# Side-chain recognition between a minibinder and BT_1617

The target is the UPF0260 protein BT_1617 from Pseudomonadota.

Target sequence: MSGELPFWKVKKLEELSFSEWESLCDGCGRCCLHKVEDDDTGDLYATSIACRLLDGETCQCRDYVHRKSIVPDCISLDITTVKTARWLPESCAYKLIHEGKDLPWWHPLVSGDYQTVHKVHISARGYIEIYEDELSSEEDYLTHITGLLCESQ

Starting minibinder sequence: QRRPRYLVMRPIRDEDGRFAWLVIILQMNPDGSWRSARAIVRPDGTARPAPSSGDPRLLADFRRRRAAR

Computed backbone of the complex, before any changes:
Amino acid sequence: MSGELPFWKVKKLEELSFSEWESLCDGCGRCCLHKVEDDDTGDLYATSIACRLLDGETCQCRDYVHRKSIVPDCISLDITTVKTARWLPESCAYKLIHEGKDLPWWHPLVSGDYQTVHKVHISARGYIEIYEDELSSEEDYLTHITGLLCESQ
Amino acid sequence: QRRPRYLVMRPIRDEDGRFAWLVIILQMNPDGSWRSARAIVRPDGTARPAPSSGDPRLLADFRRRRAAR
């Protein structure tokens, strides 16, 4: 036994290997839900509108390897994004580790169970009303606001 | 009276392969219909027209607000 602490307790996000980075995702799928900002106030709202590749049961990308061929402007989360992204949920592991916080008990790396994020109702499972390719007009995004995500200054 | 403006944000990879936002700007007209514009916003806050950029006045107002900030 090496006596080593888990990597997320001792490494900064910049120091993670690729496999460590990929394992840090809790699988909640909430970053793949669209957001709406009030341009006058800066307030940010969550929606129930999902990226077309988000699987509503597993909350994973249905074709992560080939997602760019299906959704050519899809993006992977990176360190620059994590540092500035107000739209990440408060429970996002990347945000927590960036802020020097520990992972919650339901995180798969802690619980050993990829289902705990769903069992505690943190994930997008059950929060998806519609997929982005099913919307008939752009203003329909506004009819799927589920609540305030964060205020701005 | 007030006609609030909303921004629908979608993360994208721009033509250089870098992170950016596709932002759909939505504003209700006095008659209750909506107008929209599309911009690409980089992490440094700079904004430029997206393909199919939409209402030019709404886009210009958005870019002006971003530049003033």
């Amino acid at each position: 036994m090496s006596g080593e602490l888990p990597f997320w307790k001792v490494k900064k996000l910049e120091e993670l290997s690729f496999s460590e980075w990929e394992s840090l995702c809790d699988g909640c799928g909430r970053c793949c839900l669209h957001k709406v900002e009030d341009d006058d106030t800066g307030d940010l709202y969550a929606t129930s509108i999902a990226c077309r590749l988000l699987d509503g049961e597993t909350c994973q990308c249905r074709d992560y390897v080939h997602r760019k061929s299906i959704v050519p402007d899809c993006i992977s989360l990176d360190i620059t994004t994590v540092k500035t992204a107000r739209w990440l949920p408060e429970s996002c592991a990347y945000k927590l580790i960036h802020e020097g916080k520990d992972l919650p008990w339901w995180h798969p790396l802690v619980s050993g169970d990829y289902q705990t994020v769903h069992k505690v109702h943190i994930s997008a499972r059950g929060y998806i009303e519609i997929y982005e390719d099913e919307l008939s007009s752009e203003e329909d995004y506004l009819t799927h606001i589920t609540g305030l995500l964060c205020e701005s200054q | 009276q007030r006609r609030p403006r909303y921004l629908v944000m979608r993360p994208i990879r721009d033509e250089d392969g870098r992170f950016a936002w596709l932002v759909i700007i939505l504003q209700m007209n006095p008659d209750g219909s909506w107008r929209s514009a599309r911009a690409i916003v980089r992490p440094d806050g700079t904004a430029r027209p997206a393909p199919s950029s939409g209402d030019p006045r709404l886009l210009a107002d958005f870019r002006r607000r971003r530049a003033a900030r």

All structures here are computed, and every effect on binding is a prediction drawn from them, not a measurement.

## Binder positions 6 and 21

Trial 1 makes the replacement Y6L in the binder's first strand, and the variant is expected to be a weaker binder than the starting design, which serves as the reference. Y6 rests against target V36, D38 and L142. With leucine there, the complex cannot be modelled reliably. A smaller, branched side chain may be unable to span the surface that the ring covers.

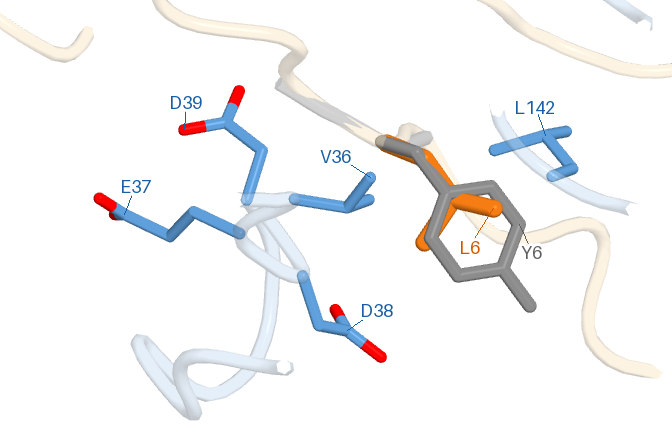
Y6L beside target V36, D38 and L142, with the old side chain gray, the new one orange and target residues blue. Only one of the repeated predictions is pictured each time, with dashes for its possible hydrogen bonds; only those that persist from model to model count as bonds in the text.

Trial 2, Y6Q+W21H, is expected to hurt binding. It puts polar side chains in place of both Y6 and the second strand's W21, which lies against target W87. Again no dependable pose emerges. Loss of nonpolar surface is a plausible cause, though the two replacements cannot be judged separately.

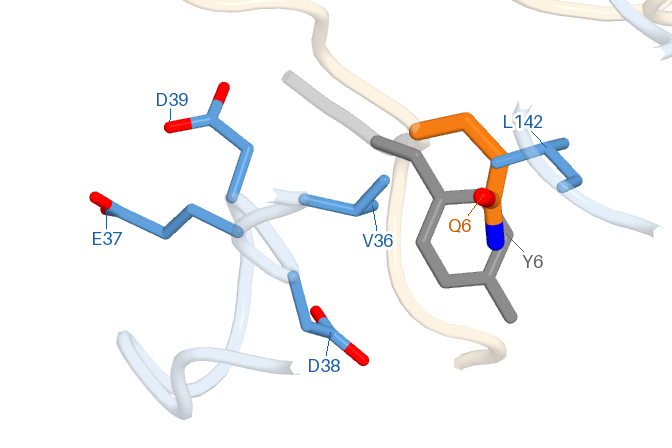
Y6Q near target V36, D38 and L142, with the variant laid onto the reference pose.

In trial 3, W21L is expected to give a much stronger binder. Leucine keeps the contact with target W87, and new packing appears along the first strand: binder V8, M9 and R10 meet target V36, E37 and C51, respectively. Binder R5 loses its salt bridge to target D40. The smaller hydrophobic side chain probably lets the neighbouring strand settle closer while still covering part of the target's indole ring. This variant becomes the reference.

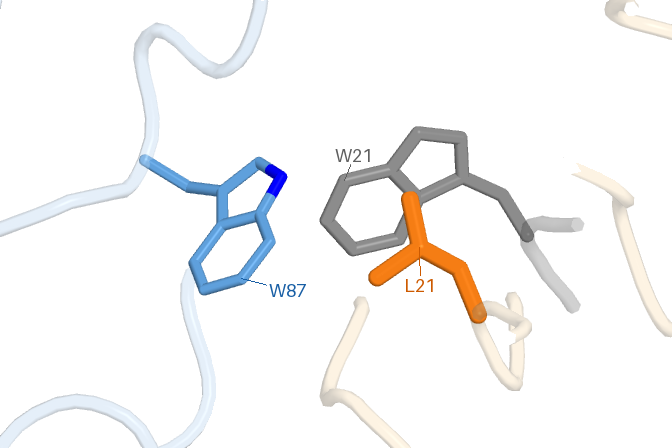
W21L beside target W87.

## The binder's sheet and an adjoining loop

Trial 4 combines L7F+L26R, and a much weaker binder is expected. F7 preserves leucine's backbone hydrogen bond to target E37 and its packing against E37 and D39. On the second strand, L26 lies against target E138, E139 and L142, whereas R26 meets target Y141 and hydrogen-bonds to the backbone of S137. Binder R38 also loses its salt bridge to target E138. The contacts point toward L26R as the likelier cause, and suggest that acidic neighbours do not necessarily make a site suitable for a positive charge.

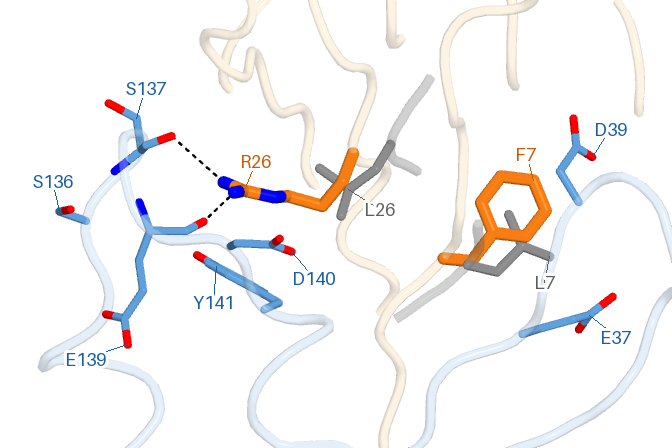
L7F+L26R with target E37, D39, S137, E139 and Y141.

With P30E in trial 5, predicted binding stays about the same. Neither residue at this loop position makes a lasting contact with the target, and the reference keeps proline. Elsewhere, binder R13 gains target I75 and binder V8 loses target V36, so that loss need not signal a poorer design.

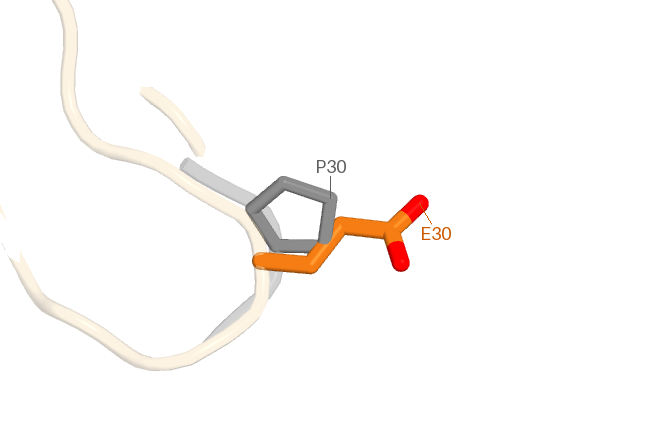
P30E, with no target residue near enough to draw.

Trial 6, F19N+L21Q, is expected to hurt greatly. In the reference, second-strand residues F19 and L21 both touch target W87, and F19 also reaches target T81. Neither amide holds a steady contact, and binder M9 loses its backbone hydrogen bond to target K35. New salt bridges from binder R5 and R10 apparently cannot make up for the lost hydrophobic packing and strand pairing.

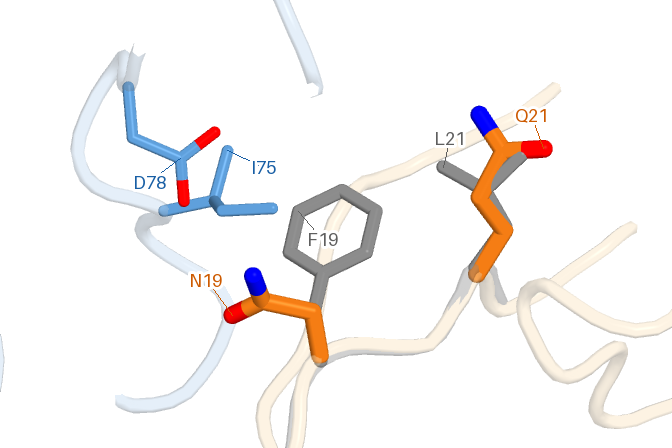
F19N+L21Q near target I75 and D78, with the reference binder laid onto the new pose.

## The pairing along target K35 to D39

The M9K+P11W variant of trial 7 is expected to be a weaker binder. M9 pairs its backbone with target K35 and packs against K35 and E37; K9 exchanges these contacts for a salt bridge to E37. P11 touches target W87, but the bulky W11 lies against target P72 and D73 and forms a backbone hydrogen bond with D73. The binder's pose shifts, which suggests that the new contacts come at the expense of the original fit.

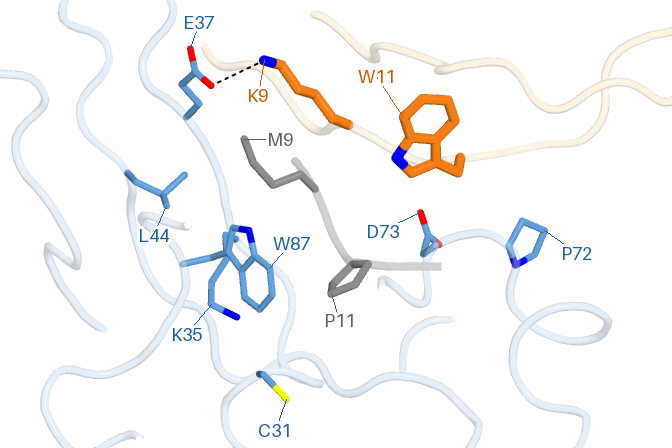
M9K+P11W among target K35, E37, P72, D73 and W87.

For Y6F+L21N, in trial 8, the expectation is a far weaker binder. F6 retains tyrosine's contacts with target V36, D38 and L142, while N21 lets go of target W87. Binder V8 and M9 also lose some packing. The short, polar asparagine is the more likely culprit, although a cost from removing the tyrosine hydroxyl cannot be excluded.

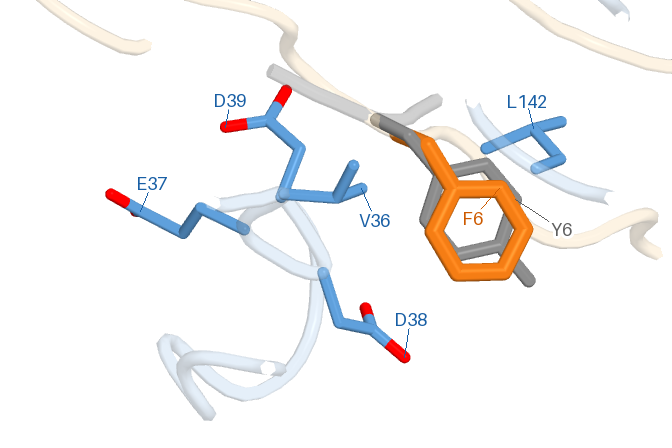
Y6F beside target V36, D38 and L142.

Trial 9 introduces L7G+I24T, a pair expected to hurt severely. G7 keeps the backbone hydrogen bond to target E37 but has no side chain to lay against E37 and D39. On the second strand, T24 still touches target E138 and adds a hydrogen bond to it, but lacks isoleucine's contact with target Y141. Glycine may loosen the strand, and threonine offers less nonpolar surface to an aromatic ring. Either or both could account for the result.

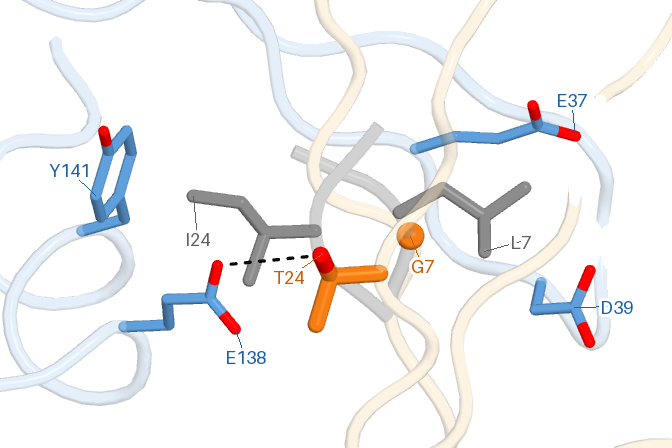
L7G+I24T with target E37, D39, E138 and Y141.

L7D, in trial 10, is expected to leave binding essentially unchanged. Aspartate gives up leucine's packing and brings a negative charge close to target E37 and D39, yet the backbone hydrogen bond to E37 survives. Binder R5 gains a salt bridge to target D40, which may offset some repulsion. The backbone at position 7 seems to matter more than its side-chain packing. The reference retains leucine.

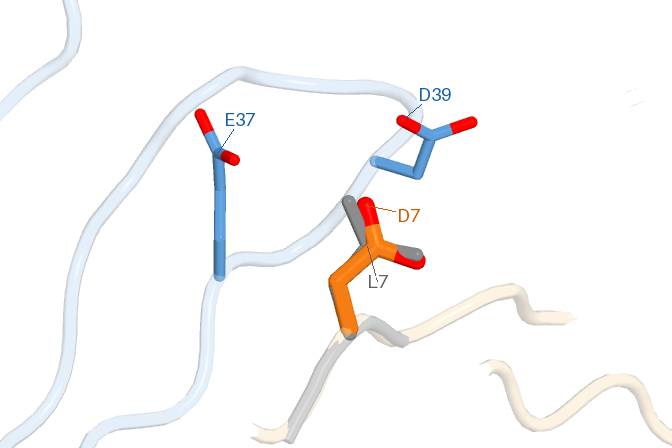
L7D beside target E37 and D39.

## The rim and the face of the sheet

Trial 11, R13A+L26K, is expected to produce a much weaker binder. In the reference, R13 on the first strand touches target P72, and L26 sits against target E138, E139 and L142. The variant has no reliable pose in which to inspect new contacts. The result echoes trial 4 in suggesting that a long, positive side chain suits position 26 poorly, but neither trial isolates that replacement.

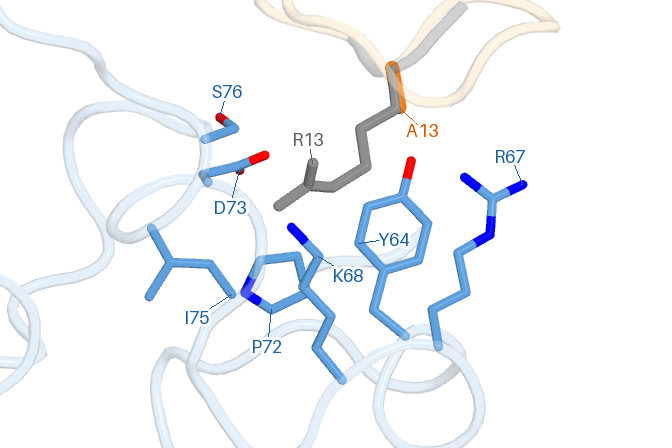
R13A near target P72, D73 and I75, with the variant laid onto the reference pose.

In trial 12, S33T on the third strand is expected to hurt substantially. Neither serine nor threonine makes a persistent contact with the target. Elsewhere, binder V8 loses target H34 and V36 and binder M9 loses its packing against target K35, while binder R10 and I12 gain contacts with target D73. The contacts do not explain how one added methyl group has so large an effect.

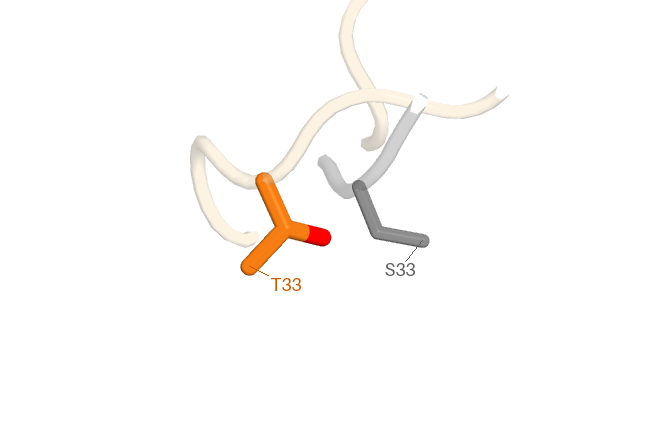
S33T, with no target residue close enough to show.

The R13V+R69Y variant of trial 13 is expected to bind more weakly. V13 gives up arginine's packing against target P72 and only grazes target V71. At the binder's C terminus, R69 brushes target D39, whereas Y69 has no regular partner. Removing positive charges near an acidic target may contribute, as may the lost packing.

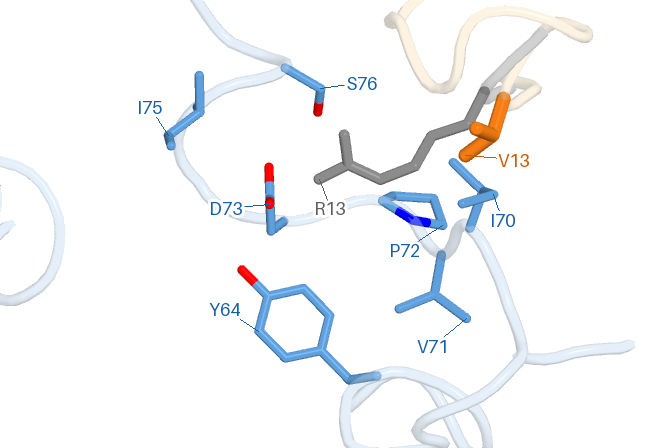
R13V near target V71, P72 and D73.

Trial 14 makes L21T alone, and the result is expected to be a far weaker binder. Leucine rests against target W87, but with threonine the binder cannot be placed with confidence. Together with trial 3, this suggests that being smaller than tryptophan is not enough: position 21 also seems to need leucine's reach and nonpolar character. The glutamine and asparagine variants fit that reading.

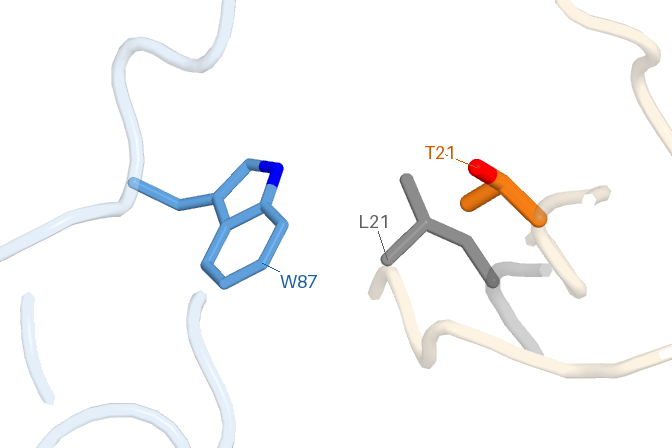
L21T beside target W87.

Y6F+M9R, in trial 15, is expected to hurt considerably. The reference holds Y6 against target V36, D38 and L142, and M9 against target K35 and E37; the variant yields no trustworthy pose. Because F6 keeps the ring's contacts in trial 8, suspicion falls on M9R, a positive replacement like M9K. Both variants containing Y6F fare poorly, however, so it is not cleared.

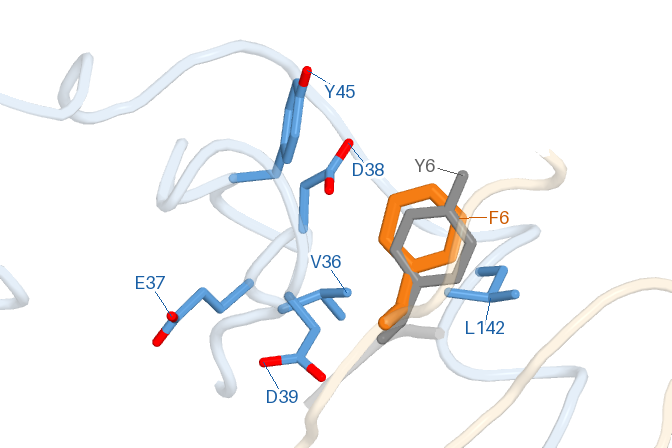
Y6F with target V36, D38, Y45 and L142.

## Binder loops and peripheral strand positions

Trial 16 makes I12A+S52N, which is expected to help binding. On the first strand, I12 has no stable target contact and A12 only brushes target I75. Loop position 52 makes no steady contact before or after, and binder M9 loses its packing against target E37. These changes offer no clear explanation, and neither replacement can take the credit alone. Both join W21L in the reference.

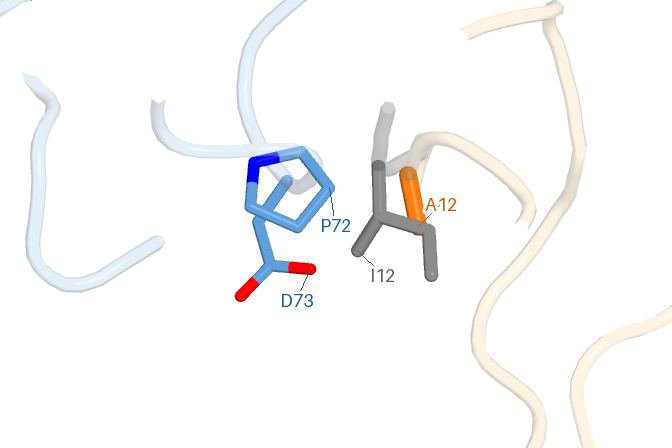
I12A near target P72 and D73.

With R3L+Q27E in trial 17, the design is expected to be a stronger binder. Loop position 3 makes only glancing contact with target D40 as either arginine or leucine, and position 27 on the second strand has no lasting target partner in either form. The contacts leave this gain unexplained. Both replacements are carried forward.

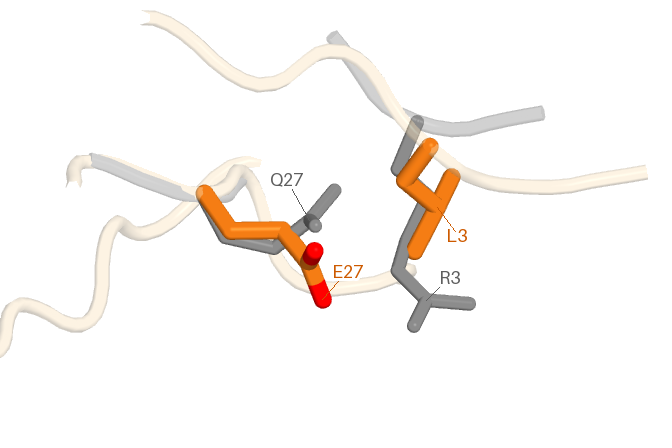
R3L+Q27E, with no target residue near enough to draw.

## The whole interface

The best design of the series carries R3L+I12A+W21L+Q27E+S52N. It is expected to be a much stronger binder than the starting design, and its interface is modelled with confidence.

Final sequence: QRLPRYLVMRPARDEDGRFALLVIILEMNPDGSWRSARAIVRPDGTARPAPNSGDPRLLADFRRRRAAR

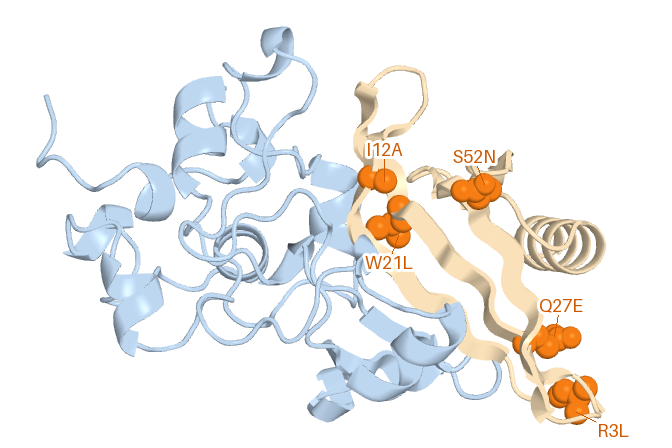
The final complex, with the target pale blue, the binder pale orange and the side chains that differ from the start as orange spheres.

The predictions favor a binder that pairs a strand with the target, through backbone hydrogen bonds from binder R5, L7 and M9 to target D39, E37 and K35. Along that strand they favor tyrosine at position 6, against target V36, D38 and L142. The best design also keeps a compact, nonpolar V8 against target H34, V36 and Y141. Position 7 accepts either leucine or aspartate.

Around target W87, the predictions favor hydrophobic packing from binder P11, F19 and L21. The clearest evidence is at position 21, where single replacements put leucine well ahead of both tryptophan and threonine. Binder I24, L26 and W34 supply further nonpolar surface against the target helix from E138 to L142. Salt bridges border these patches, linking binder R5 and R65 to target D39, binder R2 to target D40, binder R10 to target E132, binder R13 to target D63 and binder R38 to target E138.

The predictions argue against removing the ring at binder position 6, placing a polar side chain at 21, or using threonine at 33. On the less certain evidence of paired replacements, they also discourage positive charges at 9 and 26, polar residues at 19 and 24, glycine at 7, tryptophan at 11 and loss of arginine at 13. Overall, they favor keeping the paired backbone and hydrophobic contacts intact over trading them for additional salt bridges.